Substitutions in a nanobody against a plant yippee-like protein

A tyrosine on a helical stretch marks this site on a yippee-like protein from green plants. The same surface includes a loop phenylalanine and a tail rich in aspartate and glutamate, so a binder meets both aromatic rings and negative charge. All structures and outcomes here are computed, and statements about binding describe the quality of a predicted interface that no experiment has tested.

Target sequence: MGRLFIEYLEGRVYCCAGCHQHIAPHSKLISRQFHSKAGRAYLFGDVVNVALGPEEERLMTTGAHVVRDVTCSRCLKALGWRYERAHEPSQRYKEGKTILERVNVVVVHTAASDGARPPRSGYAIGGDDDSSDDECPV

Starting nanobody: QVQLQESGGGLVQAGGSLRLSCAASGSVIGLGELTWYRQAPGKQREWVATMVTRRLAFYASSVEGRFTLSRDNAKNTVYLQMNSLKPEDTAVYYCNLNYGMKSYWGQGTQVTVSS

Computed backbone of the complex, before any changes:
């Protein structure tokens, strides 16, 4: 059995690139400055409409982690992973947070569920984030 | 390749302050995840603080409230402001940069806090 409910997100939304299911709102984005072997990656505080794989130990540049693969609950596209535990203290800030790899998501703007116009886009403002030259490994 | 250069260590009286710098140079355009560690003689290396982004920094409980990270993006430098220093803070302080898919280490700077 998958998730009990399919959640609709409003405003600037990161969606599954395969089927456009809503995965995360921009308001839960922690950082766009991460990189994996697949390229740029986004660290989110929370995601929705996903299925989680089993816990797996994975050795990354930043050390050993226990993660669960994250897939779209509708089309089963692999999207990234959720950090369950970090063995290195410097990495514990990632616990409970999710990497979505940029190649697996698209950004859309959705109407509010009550018919109101979508919130203003923060994405096009620029300069409201850290340097675009930063490159944090996952 | 990337080189890291720590500076700012020295001898200071208990209760005093120091500011350490970790400057990144070489094949970097920005920063990544920068971490300060310290190692006292005969002890295991201890995590001190990590700066992930300009806005996001985390500290070990032993230093929280006394140490503060900041960064100067134009200089690719992260600073560790160390206030209210204690003899227990005596150690060699190392910076580590996780940038791209690699991890880089500086050679360390000595901090000695006399009582």

Numbering runs sequentially along each chain, without an antibody scheme. At the start, the nanobody's E33, V52 and F58 gather around target Y93, while framework Y37 and W47 meet target S90. Its CDR1, CDR3 and framework R71 engage the target's tail between D133 and P137. Each step makes substitutions in the nanobody and is compared with the parent, the best design up to that point.

The first step, S103A, ranks worse than the starting design. Neither the serine nor the alanine at this CDR3 position keeps a steady contact with the target, so the contacts do not explain the cost of removing the hydroxyl.

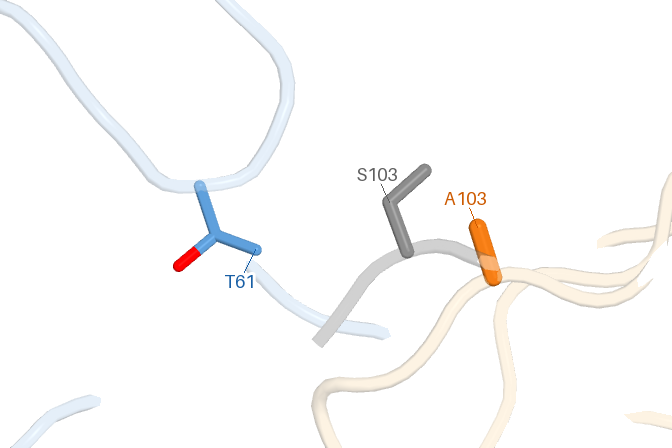
S103A near target T61, with the old side chain in gray, the new one in orange and target residues in blue. In every panel, a dashed line is a polar contact in that particular model; the text follows the consensus of the predictions, so the two can differ.

With E33D, the nanobody is predicted to bind far more weakly. In CDR1, E33 hydrogen-bonds to target Q91 and Y93 and rests against the tyrosine, whereas the variant has no reliable docked position. Aspartate keeps the charge but is one methylene shorter, and in this parent the lost reach may matter.

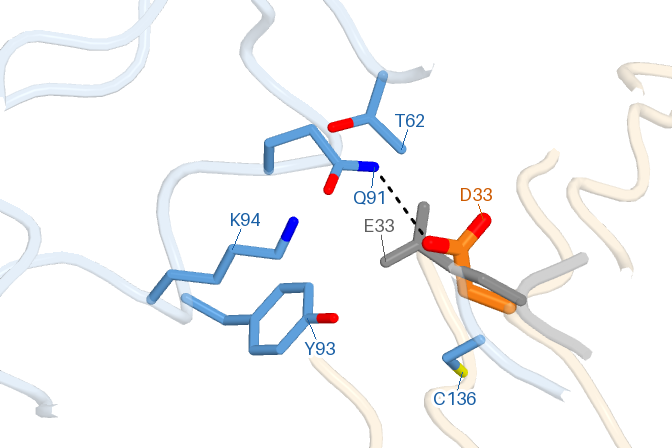
E33D beside target Q91, Y93 and C136.

G100A is also expected to be a much weaker binder. G100 in CDR3 forms a main-chain hydrogen bond with the backbone of target E135, and with alanine the complex cannot be placed with confidence. A methyl group may crowd this close approach or disfavor a backbone shape that glycine adopts easily.

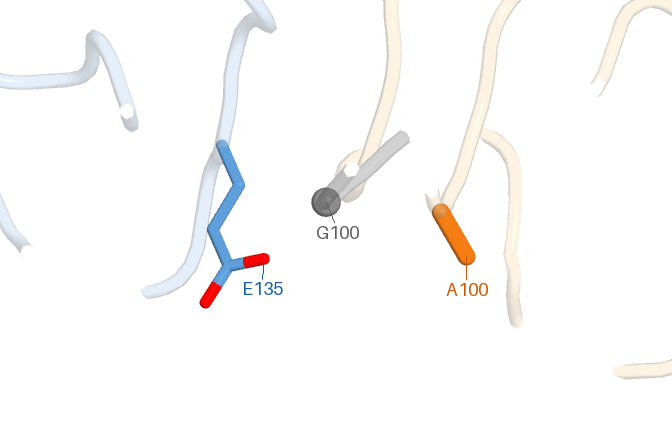
G100A next to target E135.

Y99P, at the neighboring position, ranks far worse. The tyrosine lies against target E135, while the proline variant finds no dependable pose. Proline removes the aromatic ring and restricts the backbone just before G100, and either could unsettle CDR3.

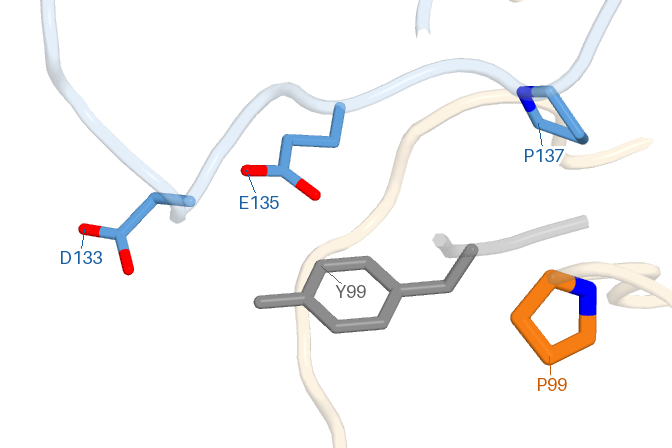
Y99P with target D133, E135 and P137.

I29H is predicted to bind more tightly and becomes the parent. The CDR1 isoleucine presses against target D133, which the histidine only grazes. The gain therefore does not seem to come from added contact; a polar side chain may simply be more at home beside the acidic tail.

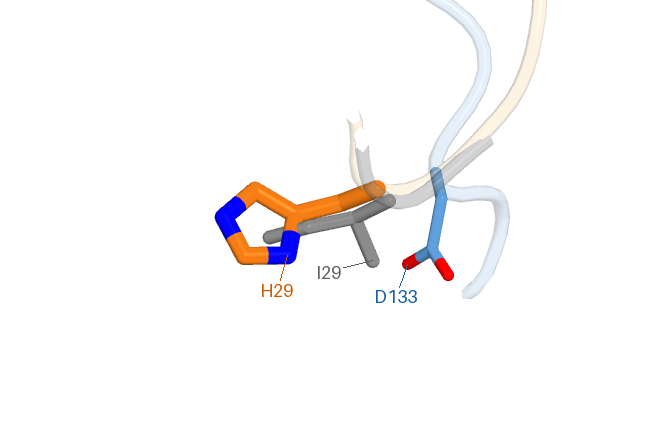
I29H beside target D133.

H29R+E33D ranks better again, and both substitutions are carried forward. R29 restores close contact with target D133 and brings positive charge toward the tail. D33 keeps the hydrogen bond to target Q91 but gives up the contacts with Y93, while nanobody N98 newly settles against target T62. E33D alone was very costly in the starting design, so its effect appears to depend on context, perhaps on residue 29. Neither substitution can be credited separately.

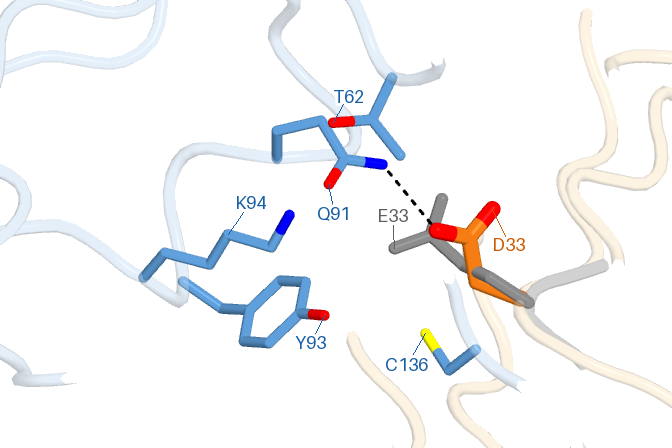
E33D with target T62, Q91, Y93 and C136.

For N98Y+Y99T, the prediction is much weaker binding. In the parent, N98 sits against target T62 and P137, and Y99 against E135; the variant yields no trustworthy arrangement. The new ring may be too bulky at 98, or the old one may be missed at 99, and the pair does not distinguish these possibilities.

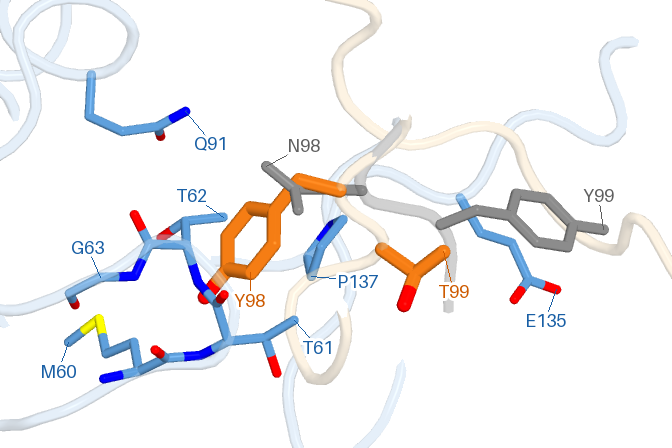
N98Y+Y99T laid onto the earlier design's pose, with target T62, E135 and P137.

R55K ranks about the same as the parent, which is retained. R55 in CDR2 lies along target D128 and forms a salt bridge with it, whereas lysine only brushes G127. That salt bridge seems to contribute little, perhaps because this part of the tail is flexible.

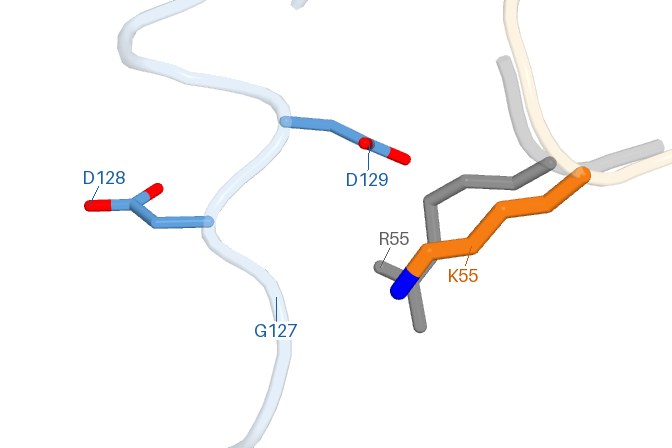
R55K near target G127, D128 and D129.

A57K is expected to be a stronger binder and is adopted as the parent. Neither residue at this CDR2 position touches the target steadily, although nanobody T50 now rests on target S90. Longer-range attraction to the acidic tail or a small adjustment of CDR2 could be responsible, but no direct contact accounts for the gain.

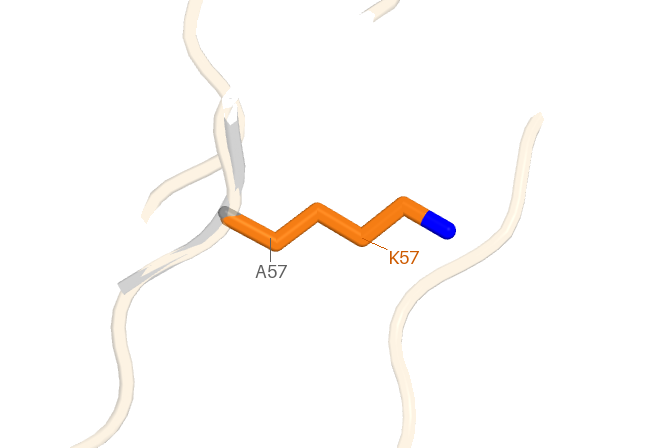
A57K, with no target residue close enough to be drawn.

R55L leaves predicted binding essentially unchanged and is not kept. In this parent, R55 hydrogen-bonds to the backbone of target G127, lies against D128 and forms a salt bridge with D130. Leucine makes only glancing contact with target I30 and D128, while nanobody R29 gains a salt bridge to D133 that may compensate. Together with R55K, this suggests that position 55 is tolerant despite the arginine's apparently favorable contacts.

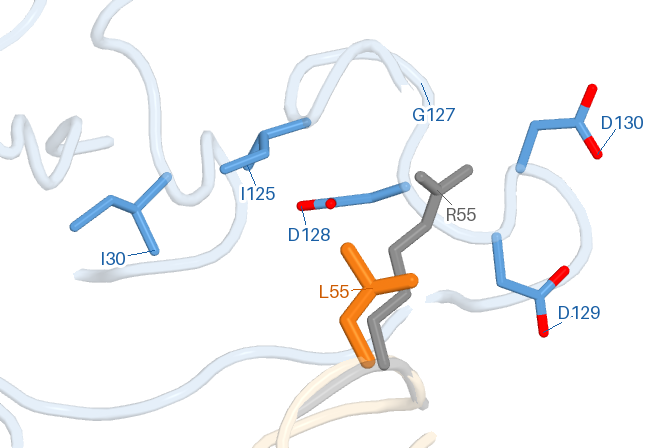
R55L with target I30, G127, D128 and D130.

R29N+L31Y ranks far below the parent. N29 still contacts target D133, and Y31 preserves the leucine's backbone hydrogen bonds to D134 and E135. However, the salt bridge between framework R71 and target D134 disappears. The loss of charge at 29 or the added bulk at 31 may disturb the way the tail sits, though neither is tested alone.

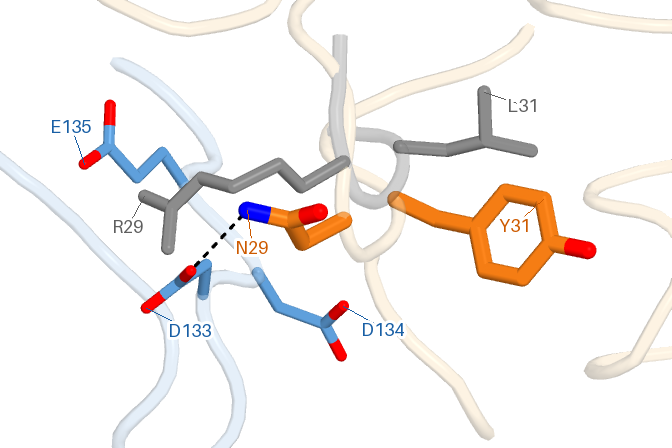
R29N+L31Y along target D133, D134 and E135.

With T53A, the design is expected to bind about as well as before, and the parent stands. The CDR2 threonine touches target Q33 and D134, while alanine keeps only Q33. Nanobody R29 again picks up a salt bridge to D133. The threonine's extra contact appears either minor or readily offset.

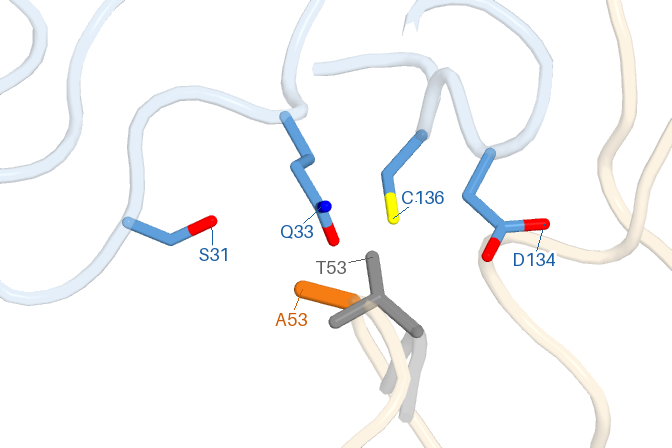
T53A beside target Q33 and D134.

V52M is predicted to bind much more weakly. V52 in CDR2 nestles against target F34 and Y93, and methionine keeps these contacts while also reaching C136. More contact is no advantage here. A compact, branched side chain probably fits against the rings better than a long, flexible one.

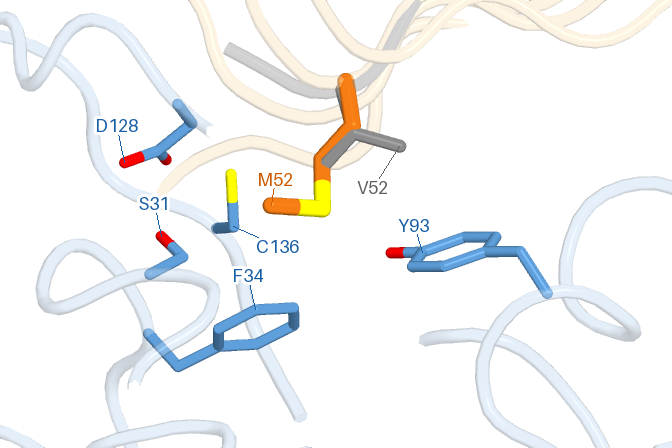
V52M among target F34, Y93 and C136.

D33E+R54G is expected to make a weaker binder. E33 regains the hydrogen bond to target Y93 while keeping the contacts with Q91 and C136. In CDR2, G54 loses the arginine's hydrogen bond to target S131 and scarcely meets D134. Nanobody T35 and T50 also lose contact with target S90, and N98 with T62. The recovered bond evidently does not outweigh these losses, which cannot be assigned to either substitution.

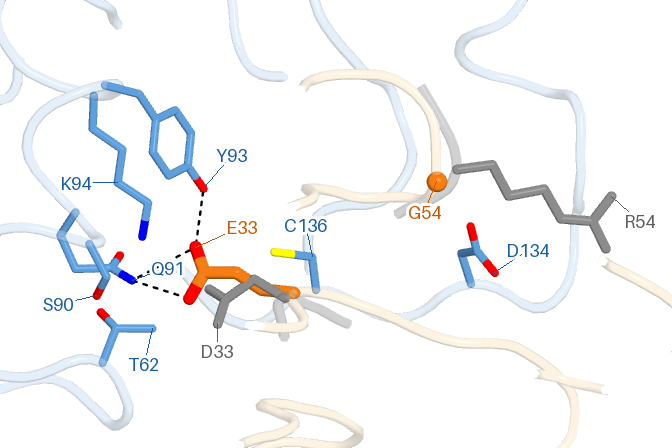
D33E+R54G with target Q91, Y93, D134 and C136.

V52Y ranks much worse. Where valine contacts both target F34 and Y93, tyrosine keeps only Y93, and framework Y37 loses its hydrogen bond to target S90. As with methionine, the likely difficulty is size, here perhaps enough to disturb the fit against the helix.

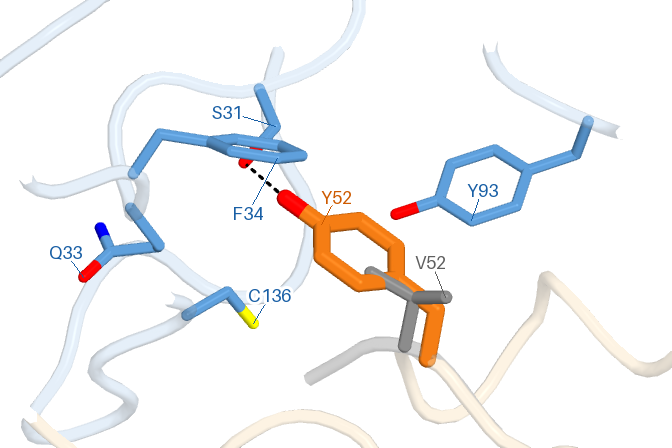
V52Y near target Q33, F34 and Y93.

G32D+S103A gives far weaker predicted binding. G32 in CDR1 lightly touches target E135 and C136, whereas D32 hydrogen-bonds to target S31 and Q33 and lies against the latter. The pose shifts: nanobody M101 meets target H35, but L31 loses its backbone bonds to D134 and E135, and T50 leaves S90. Residue 103 just skims target T61 in both designs. A carboxylate at 32 may crowd or repel the acidic tail, but S103A was unfavorable alone and may share in the loss.

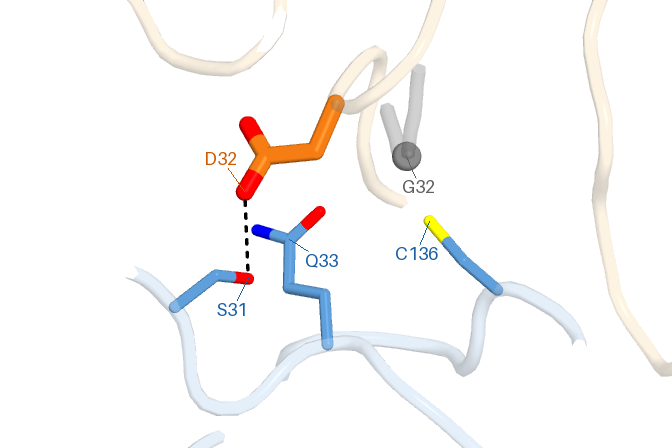
G32D with target S31, Q33 and C136, the old binder laid onto the new pose.

The best design overall is the parent established by A57K, which carries I29R+E33D+A57K relative to the start. It ranks far better than the starting nanobody, and its interface is predicted with confidence.

Final nanobody: QVQLQESGGGLVQAGGSLRLSCAASGSVRGLGDLTWYRQAPGKQREWVATMVTRRLKFYASSVEGRFTLSRDNAKNTVYLQMNSLKPEDTAVYYCNLNYGMKSYWGQGTQVTVSS

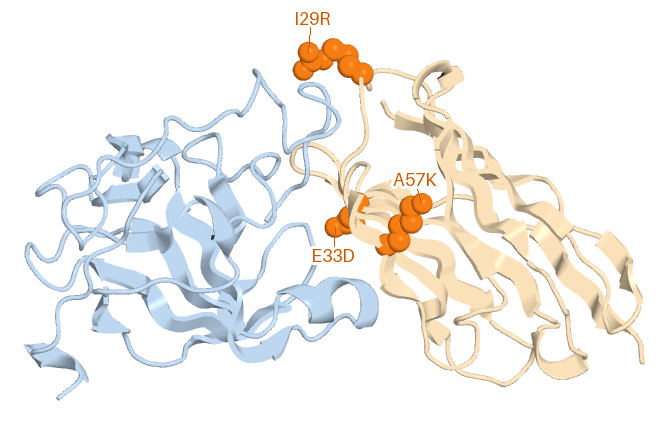
The whole final complex, with the target in pale blue, the nanobody in pale orange and the side chains that differ from the start as orange spheres.

The predictions favor a binder that holds the target's helix and acidic tail together. At the helix, the nanobody places Y37, W47, T35 and T50 around target S90 and F58 on Y93, although none of these is varied. Position 52 favors compact valine against target F34 and Y93. An acidic residue at 33 hydrogen-bonds to target Q91, with aspartate succeeding only in designs that also carry R29. Along the tail, the favored arrangement preserves the backbone bonds from L31 and G100, the packing of N98 and Y99, and the R71 salt bridge to target D134. Histidine or arginine at 29 and lysine at 57 feature in the improved designs, while positions 53 and 55 tolerate the substitutions tried. The changes to avoid, on these predictions, are larger residues at 52, alanine at 100 or 103, proline at 99, and combinations that loosen the hold on target D134 and E135 or pull the nanobody away from S90.